Target: DUF3144 domain-containing protein from Asticcacaulis, MTQQTTDPDFLKRVDDHIALSNEHIKGANGARVAMSGTFAAARFTAWMCANSDGSGERMKARREEAVRIFTDEFRRMFEESFDDFANNFERYRPDQA
Starting antibody, heavy chain (HC) and light chain (LC), each numbered sequentially: VH: EVQLQQFGAELVKPGASVKISCKASGYTFTNHFMDWVKQSHGKSLEWIGDILPRTDKTVYNQKFKGKATLTVDKSSSTAYMELRSLTSEDTAIYYCAREKGLSLDHWGQGTSVTVSS VL: DIVMTQSPSSLSVSAGEKVTMSCKSSQSKGKEYTSLKHLAWYQQKPGQPPKLLISGAITRQSGVPDRFTGSGSGTDFTLTISSVQAEDLAVYYCQNVSDNSQTFGAGTKLELK

Modelled complex:
């Protein structure tokens, strides 16, 4: 899921997903809500692979490649956000500094 | 209601120092950075620095290191900025602003500092 | 230091028109989402302190009319006013906020014809 430089709504869609998770946290454990969001991302991405590959046989033939692409992309995205919170922690959580 | 109270004017001589205050109310003073911003007449906003009252951690714009000193008095919920070695280039309005969510969501009315010969 | 470049420096429009103004960061690419979270927009009317309009590049503050919309990605950010009203006469500033850089743009002055 690599962003194109001409997709102006990409990051807004990211915030829309986070806003939904913030609503869910009001009535559920935060770690469980985070897991639901991660599962949803994985499931929707696999659906897009199904659309692109066009058959179960083609999907099975490239299973390892698809898994590798998704996990590499997720790692990169997670590292960006994790590092931002770590490097700016006192700005994000001045109440816990 | 969040309020940041600043006094409106200071007239000072070149070479002197001035210490201006920002009294906060309506929120937990220790849980937010207090930011200071300079605006010369007809000019853009310049960030000076900020301070977290909980820890006294300060961050300064490099341009203002040695010029500005930021402090707080937690018992009175008041932030202070001292400007030293004043010159005509220091003539400006100085705002305090509360930082929340990586933005300055409440601003004082500003203190006008005039440095005159 | 990060330079925040705003354009245009001023613009003059009629009430009801759509206005778009730009803020560009000199920060290097590679922080697509997190650059967005560090970007704020302010409105400053004559004789008043600045007022926060938008945080996180796209999040309208409480009480800000729906006609104000923030957008952008990477190093390029936009503030749009869908139908300018007389009370929108102001200078608009963008700001980057982080531990290492807190920089305002030079501002865009909005005037009504």
């Amino acid at each position: 899921m690599t962003q194109q430089t001409t997709d102006p709504d990409f990051l807004k869609r990211v915030d829309d997903h986070i806003a939904l998770s913030n609503e869910h946290i009001k009535g559920a454990n935060g770690a469980r809500v985070a897991m639901s969001g991660t599962f949803a991302a994985a499931r929707f991405t696999a659906w897009m692979c199904a659309n692109s590959d066009g058959s179960g046989e083609r999907m099975k033939a490239r299973r390892e490649e698809a898994v590798r692409i998704f996990t590499d992309e997720f790692r990169r995205m997670f590292e960006e956000s994790f590092d931002d919170f770590a490097n700016n922690f006192e700005r994000y959580r001045p109440d816990q500094a | 209601e969040v309020q940041l109270q600043q006094f409106g004017a200071e007239l000072v001589k070149p070479g002197a120092s001035v210490k201006i205050s920002c009294k906060a109310s309506g929120y937990t003073f220790t849980n937010h950075f207090m930011d200071w911003v300079k605006q010369s007449h007809g000019k853009s906003l310049e960030w000076i620095g900020d301070i977290l009252p909980r820890t006294d951690k300060t961050v300064y714009n490099q341009k203002f290191k040695g010029k500005a000193t930021l402090t707080v008095d937690k018992s009175s919920s008041t932030a202070y900025m001292e400007l030293r070695s004043l010159t005509s280039e220091d003539t400006a309005i100085y705002y305090c602003a509360r930082e929340k969510g990586l933005s300055l969501d409440h601003w004082g009315q500003g203190t006008s500092v005039t440095v005159s010969s | 230091d990060i330079v925040m470049t705003q354009s245009p420096s001023s613009l003059s429009v009629s009430a009801g028109e759509k206005v778009t103004m730009s803020c560009k960061s000199s920060q290097s690419k590679g922080k697509e989402y997190t650059s967005l979270k560090h970007l704020a927009w302010y409105q400053q009317k004559p004789g008043q302190p600045p007022k926060l309009l938008i945080s996180g590049a796209i999040t309208r503050q409480s009480g800000v009319p729906d006609r104000f919309t923030g957008s952008g990605s990477g190093t390029d950010f936009t503030l749009t006013i869908s139908s300018v009203q007389a009370e929108d006469l102001a200078v608009y500033y963008c700001q980057n906020v982080s531990d290492n850089s807190q920089t305002f743009g030079a501002g865009t002055k909005l005037e009504l014809k």

Everything here is computed: the structures are predicted, and a structure prediction model's view of the interface, not an assay, decides whether a change counts as better or worse.

## Step 1: HC L102R / LC D99S

Had HC L102R / LC D99S been chosen, would the binder have held onto the target more firmly? No, far less firmly, by prediction, so the parent sequence stays as it was.

HC Leu102, in CDR-H3, lies against target Arg91 and Tyr92. LC Asp99, in CDR-L3, forms a salt bridge with Arg91, and its backbone hydrogen-bonds to target Asn88. The variant's pose is too uncertain to show what replaces these contacts. A likely factor is charge: serine cannot offer Arg91 the negative partner that aspartate did. The two replacements came together, so their shares are unknown.

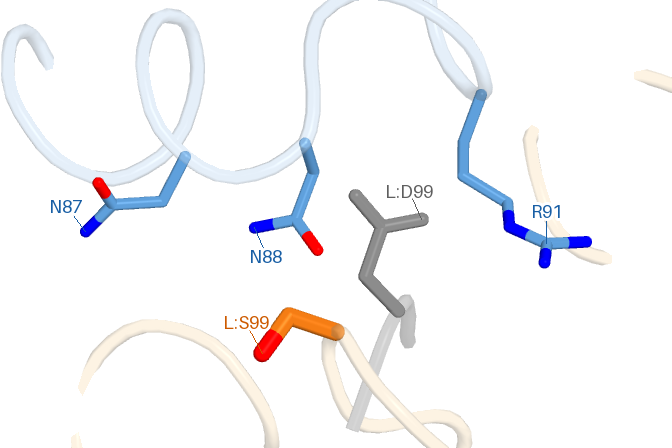
LC D99S near target Asn87, Asn88 and Arg91, laid onto the earlier design's pose, with the old side chain gray, the new one orange and the target blue. Each close-up shows one of several predicted models, with close polar atoms joined by dashes; only those that persist from model to model count as bonds in the text.

## Step 2: LC K37Q / LC Q102L

Is the LC K37Q / LC Q102L variant predicted to be the better binder here? No, it is predicted worse, and the parent sequence is kept.

LC Lys37, in CDR-L1, makes a salt bridge with target Asp15; Gln37 only brushes Asp84 and Tyr92. At position 102, in CDR-L3, both glutamine and leucine graze Arg91. Nearby, LC Asp99 loses its salt bridge with Arg91 and its backbone bond to Asn88, while LC Asn100 gains hydrogen bonds to Arg91. Perhaps neutral hydrogen bonds do not make up for the lost charge pairing, though the result cannot be pinned on either replacement.

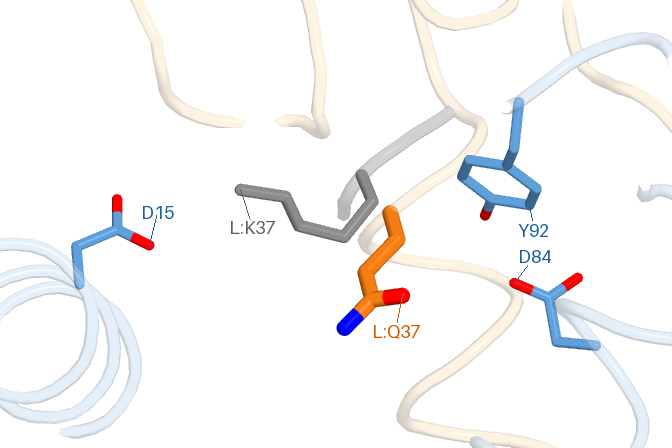
LC K37Q with target Asp15, Asp84 and Tyr92.

## Step 3: HC F33W / LC Q102R

Does HC F33W / LC Q102R improve binding to the target? Yes, according to the prediction, and both replacements join the parent sequence.

HC Phe33, in CDR-H1, lies against target Glu90 and Arg91. Trp33 keeps the contact with Arg91 and adds a side-chain hydrogen bond to the backbone of Glu90, which phenylalanine cannot make. LC Arg102 rests more fully against Arg91 than Gln102 did, despite the matching positive charges. LC Glu32 also gains a salt bridge with target Arg76. Tryptophan's added polar group may help, but the pair was tested only together.

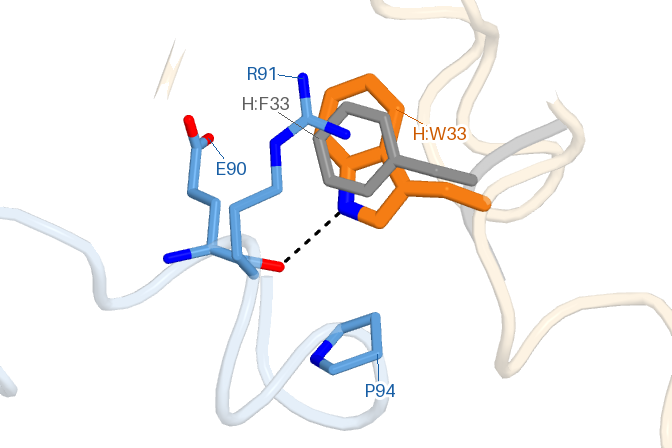
HC F33W with target Glu90, Arg91 and Pro94.

## Step 4: HC D56G / LC K29L

Suppose someone swapped in HC D56G / LC K29L. Would that be an upgrade for binding? No, a steep downgrade is predicted, and the parent sequence does not change.

HC Asp56 is in CDR-H2 and LC Lys29 in CDR-L1. Neither has a steady contact with the target, before or after. The contacts therefore don't explain the drop. What can be said is that each replacement removes a charged side chain, and that a residue away from the target may still matter to its own loop.

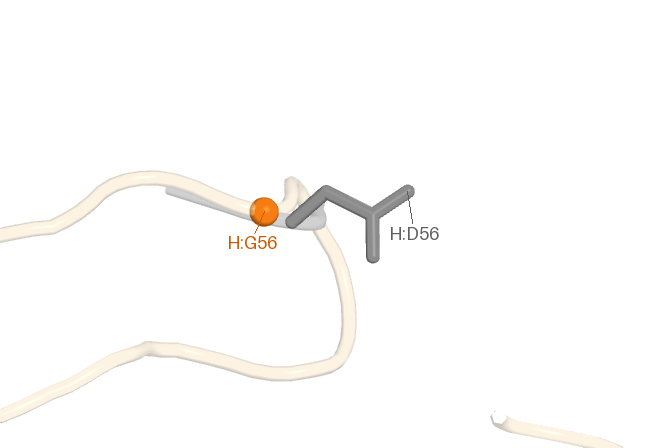
HC D56G, with no target residue close enough to be drawn.

## Step 5: LC K29L / LC L36N

Is the LC K29L / LC L36N variant a weaker or stronger partner for the target? Stronger, it appears from the prediction, and both replacements are carried forward.

K29L is back with a different companion, and residue 29 still has no steady contact. This makes HC D56G the likelier source of the trouble in Step 4, without proving it. LC position 36, also in CDR-L1, touches target Leu11 as either leucine or asparagine. The larger change is at LC Tyr33, which leaves Leu11, Val14 and Asp15 for Glu73 and Arg76. Tyrosine's polar hydroxyl may be better served there, where it gains a hydrogen bond to Glu73.

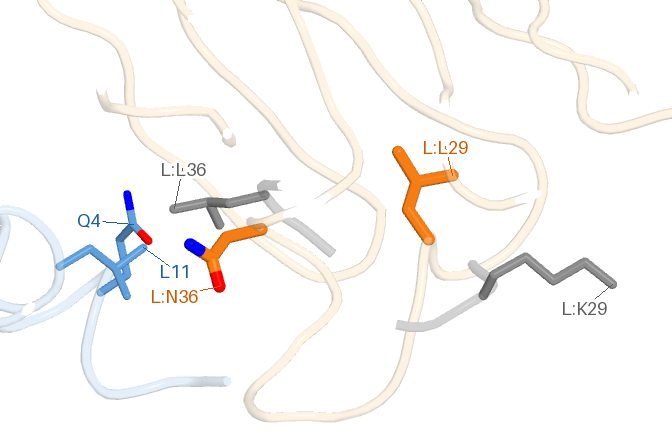
LC L36N and LC K29L with target Gln4 and Leu11.

## Step 6: HC L102V / LC K31L

Would it be possible to say how binding shifts, if at all, with HC L102V / LC K31L? It shifts sharply downward in the prediction, leaving the parent sequence in place.

HC Leu102 touches both Arg91 and Tyr92 of the target; the shorter Val102 reaches only Tyr92. LC residue 31, in CDR-L1, stays against Glu80 whether lysine or leucine. Valine's smaller size plausibly accounts for the lost Arg91 contact, but Leu31 also gives up a positive charge beside an acid, so the blame may be shared.

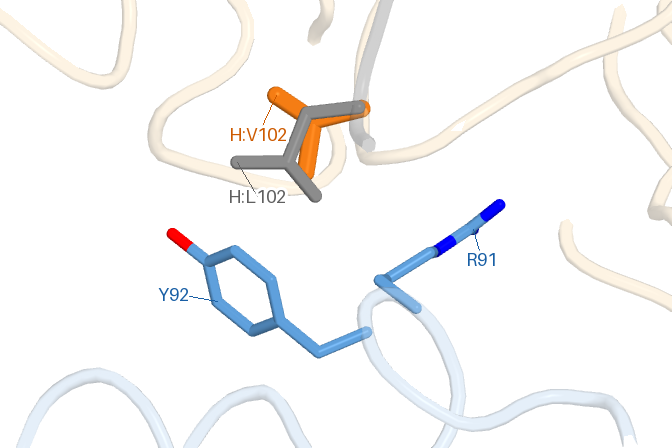
HC L102V with target Arg91 and Tyr92.

## Step 7: HC W33E / HC R54Y

Had HC W33E / HC R54Y been chosen, would the predicted grip on the target be firmer? No, it would be far weaker, and the parent sequence stands.

HC Trp33 hydrogen-bonds to the backbone of target Glu90 and lies against Arg91 and Pro94. HC Arg54, in CDR-H2, rests on Asp95. The model gives no dependable placement for the variant, so its new contacts can't be read. One plausible reason is charge: Glu33 would sit near the acidic Glu90, and Tyr54 has no positive charge to offer Asp95.

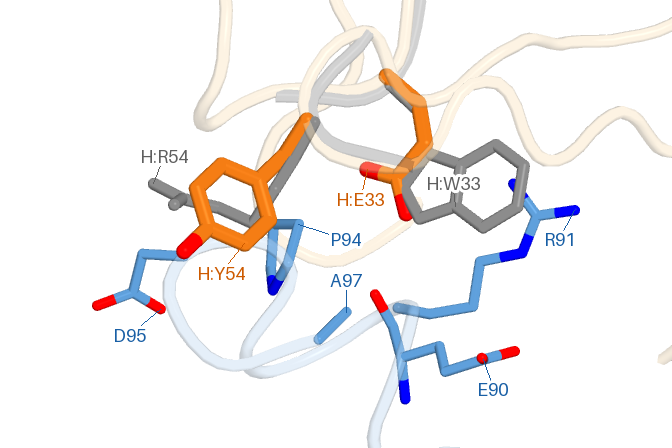
HC W33E and HC R54Y near target Glu90, Arg91, Pro94, Asp95 and Ala97, laid onto the earlier design's pose.

## Step 8: HC T30S / LC T34V

Is the HC T30S / LC T34V variant predicted to be the better binder here? No, it is predicted to be comparable, and the parent sequence is retained.

HC Thr30, in CDR-H1, only grazes target Pro94, and Ser30 loses even that. LC Thr34, in CDR-L1, lies against Glu80 and Asp84; Val34 keeps both and adds Ser81. Valine is close to threonine in size, which may be why the swap is tolerated.

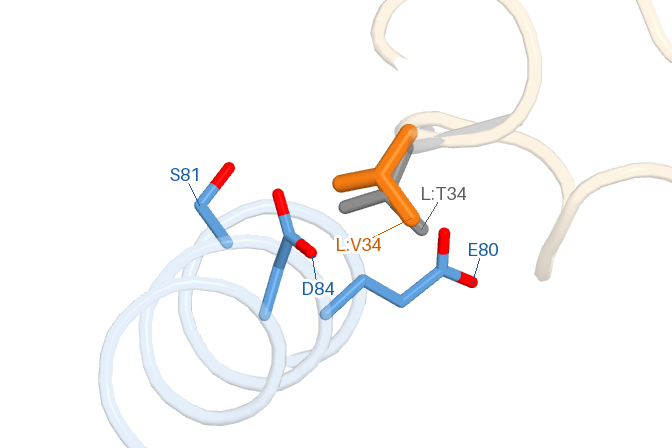
LC T34V with target Glu80, Ser81 and Asp84.

## Step 9: LC K31G / LC K37Y

Does LC K31G / LC K37Y improve binding to the target? Yes, the prediction says so, and both replacements enter the parent sequence.

The contacts alone would suggest otherwise. LC Lys31 lies against target Glu80, while Gly31 hardly reaches it. LC Lys37 has a salt bridge with Asp15, while Tyr37 has only light contact with Val14, Ile18 and Tyr92. LC Thr34 also loses its contact with Asp84. The listed contacts don't explain the gain, though they do suggest that the Lys37 salt bridge is dispensable in this setting.

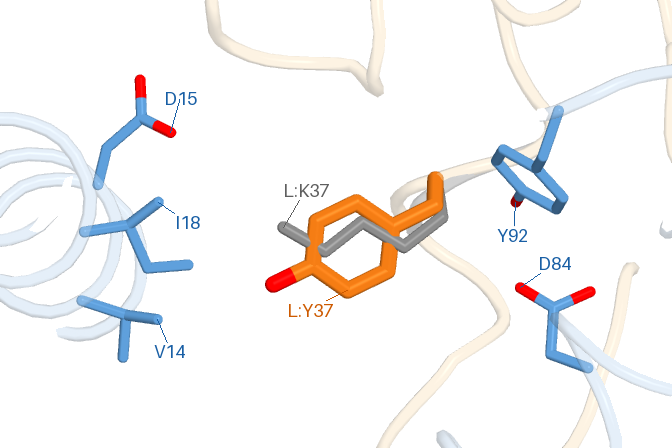
LC K37Y with target Val14, Asp15, Ile18, Asp84 and Tyr92.

## Step 10: HC G101Y / LC N36D

Suppose someone swapped in HC G101Y / LC N36D. Would that be an upgrade for binding? No, the prediction is a severe downgrade, and the parent sequence remains.

HC Gly101, in CDR-H3, skims target Arg91; Tyr101 skims Tyr92 instead. LC Asp36 still touches Leu11, as Asn36 did, but LC Tyr33 loses its contact with Arg76. Asparagine and aspartate are similar in size, so the new negative charge beside apolar Leu11 may be costly. The bulky tyrosine in place of glycine is an equally open suspect.

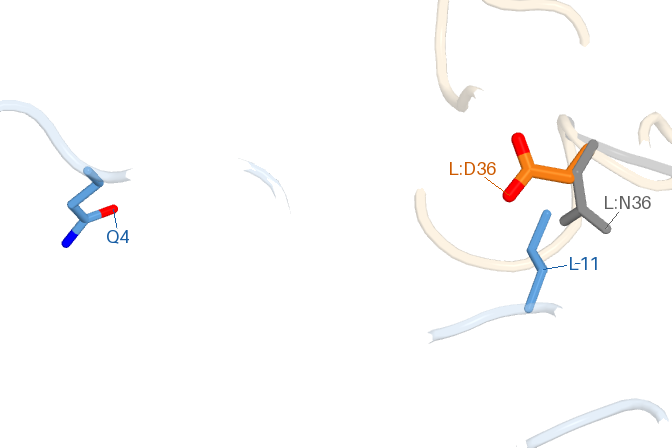
LC N36D with target Gln4 and Leu11.

## Step 11: HC V59L / LC T59R

Is the HC V59L / LC T59R variant a weaker or stronger partner for the target? Weaker, it appears from the prediction, so neither replacement is kept.

HC residue 59, in CDR-H2, has only slight contact with target Arg91 either way. LC Thr59, in CDR-L2, hydrogen-bonds to Asp15, and Arg59 upgrades this to a salt bridge. Yet LC Glu32 and Tyr33 both lose their backbone hydrogen bonds to Glu80. Those losses may outweigh the new charge pair.

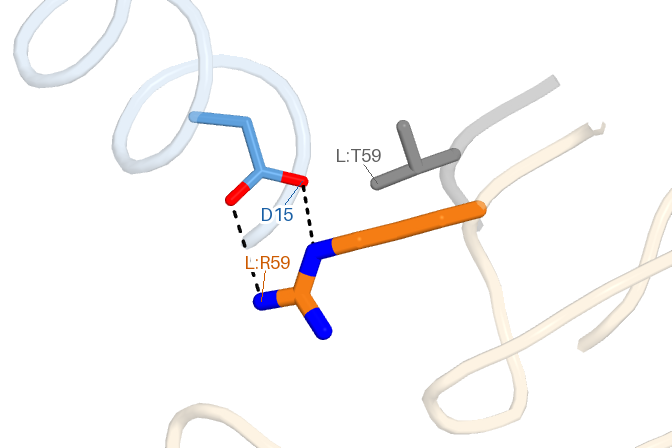
LC T59R with target Asp15.

## Step 12: HC L52Y / HC R54M

Would it be possible to say how binding shifts, if at all, with HC L52Y / HC R54M? It shifts downward in the prediction, and the parent sequence is unchanged.

Both residues are in CDR-H2. HC Leu52 touches target Pro94, whereas Tyr52 turns to Glu90. HC Arg54 hydrogen-bonds to the backbone of Pro94 and Asp95; Met54 has no steady contact. HC Trp33 also loses its bond to the Glu90 backbone, and HC Thr55 its contact with Ala97. Methionine is uncharged and a poor hydrogen-bonding partner, which probably contributes, though Tyr52 may too.

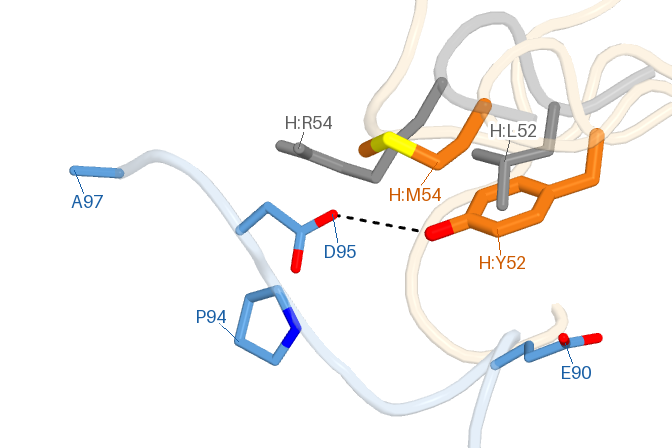
HC L52Y and HC R54M with target Glu90, Pro94, Asp95 and Ala97.

## Step 13: LC E32G / LC I58L

Had LC E32G / LC I58L been chosen, would the binder have held on more firmly? No, less firmly, by prediction, and the parent sequence carries on.

LC residue 32, in CDR-L1, keeps its backbone hydrogen bond to target Glu80 even as glycine. LC Ile58, in CDR-L2, touches Leu11 and Asp15; Leu58 keeps only Leu11. That narrower contact may contribute, but the contacts offer no full explanation.

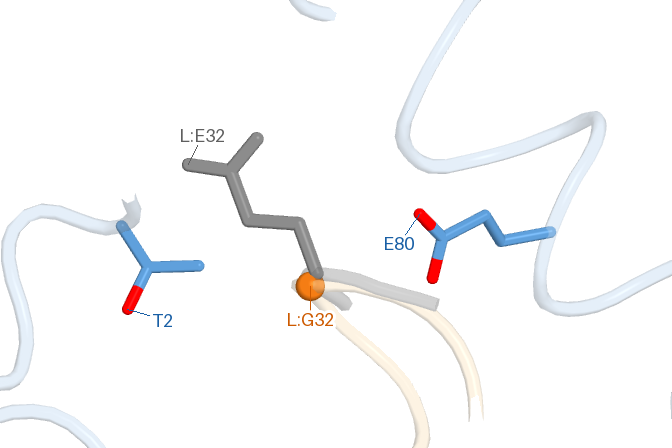
LC E32G with target Thr2 and Glu80.

## Step 14: HC K57Y / LC E32I

Is the HC K57Y / LC E32I variant predicted to be the better binder here? No, it is predicted far worse, and the parent sequence holds.

HC Lys57, in CDR-H2, forms a salt bridge with target Glu90; Tyr57 has no steady contact. LC Ile32 keeps the backbone bond to Glu80 and gains contact with Thr2. The lost positive charge opposite Glu90 is the likeliest reason, though Ile32 can't be cleared.

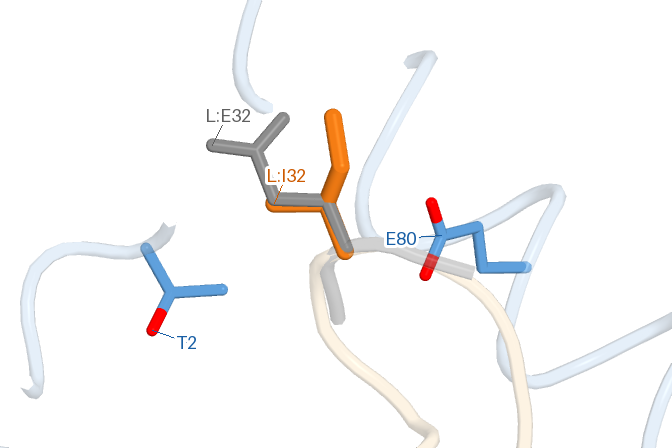
LC E32I with target Thr2 and Glu80.

## Step 15: LC T34L / LC R102H

Does LC T34L / LC R102H improve binding to the target? No, the prediction is that it makes binding much worse, and the parent sequence survives.

LC Leu34 still touches target Glu80 and adds Asp84, but loses the backbone hydrogen bond to Glu80. LC His102 gains a hydrogen bond to Arg91, where Arg102 had only a contact between like charges. LC Tyr33 drifts from Glu73 and Arg76 towards Phe10 and Leu11. Leucine is bulkier than threonine or valine, which may disturb this stretch of CDR-L1.

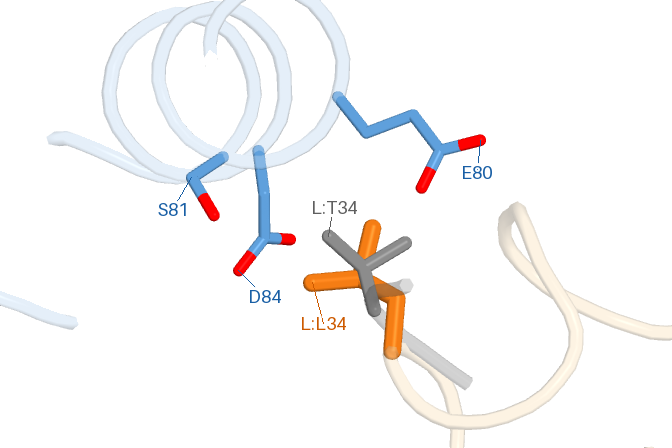
LC T34L with target Glu80, Ser81 and Asp84.

## Step 16: HC T55F / LC G31P

Suppose someone swapped in HC T55F / LC G31P. Would that be an upgrade for binding? No, a large downgrade is predicted, and the parent sequence stays.

HC residue 55, in CDR-H2, touches target Ala97 as either threonine or phenylalanine. LC Pro31 makes fuller contact with Glu80 than Gly31 did. However, HC Arg54 loses its contact with Asp95, perhaps because the larger phenylalanine crowds it. The test does not separate the two replacements.

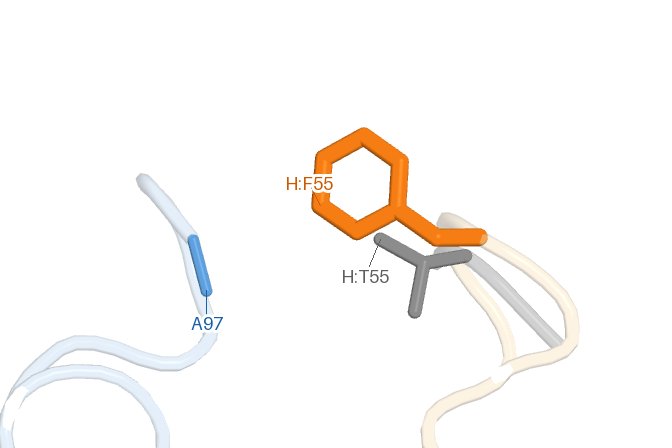
HC T55F with target Ala97.

## What this target wants

The best design overall is the parent sequence left after Step 9, with HC F33W and LC K29L / K31G / L36N / K37Y / Q102R. It is predicted to be far better than the start: VH: EVQLQQFGAELVKPGASVKISCKASGYTFTNHWMDWVKQSHGKSLEWIGDILPRTDKTVYNQKFKGKATLTVDKSSSTAYMELRSLTSEDTAIYYCAREKGLSLDHWGQGTSVTVSS VL: DIVMTQSPSSLSVSAGEKVTMSCKSSQSLGGEYTSNYHLAWYQQKPGQPPKLLISGAITRQSGVPDRFTGSGSGTDFTLTISSVQAEDLAVYYCQNVSDNSRTFGAGTKLELK

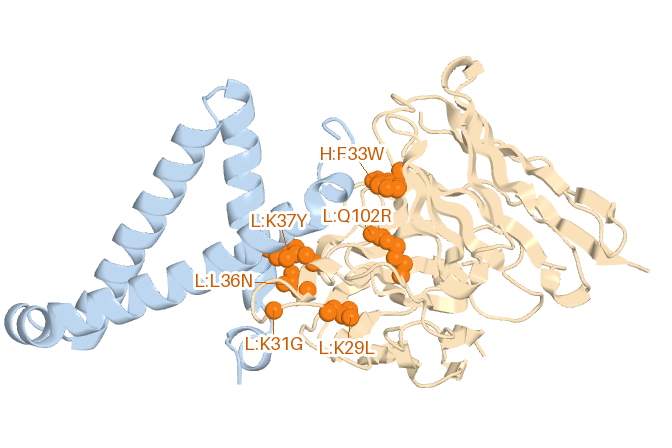
The whole final complex, with the target pale blue, the binder pale orange and the side chains that differ from the start as orange spheres.

The predictions favor a heavy chain that matches the charges at the target's end. HC Asp50 and Glu99 face Arg91, HC Lys57 pairs with Glu90, and HC Arg54 holds Asp95 and the nearby backbone. Keep those charges: every variant that removed Lys57 or Arg54 fared worse, though always alongside another change. HC position 33 favors a broad aromatic, tryptophan above all, and HC 102 favors leucine over valine or arginine.

On the light chain, residues 32 to 34 hold Glu80 largely through their backbone. Threonine or valine appears to suit position 34, while leucine is suspect. Position 36 seems to favor neutral, polar asparagine over aspartate, and position 31 glycine over leucine or proline. Tyrosine at 37 and arginine at 102 belong to the best design, but their separate effects are untested.

Avoid bulk at HC 55 and HC 101, and be wary of changing HC Asp56 even though it doesn't touch the target. Above all, don't judge a replacement by its own new contact: LC Arg59 gained a salt bridge in a variant predicted worse, while LC Tyr37 lost one in a variant predicted better.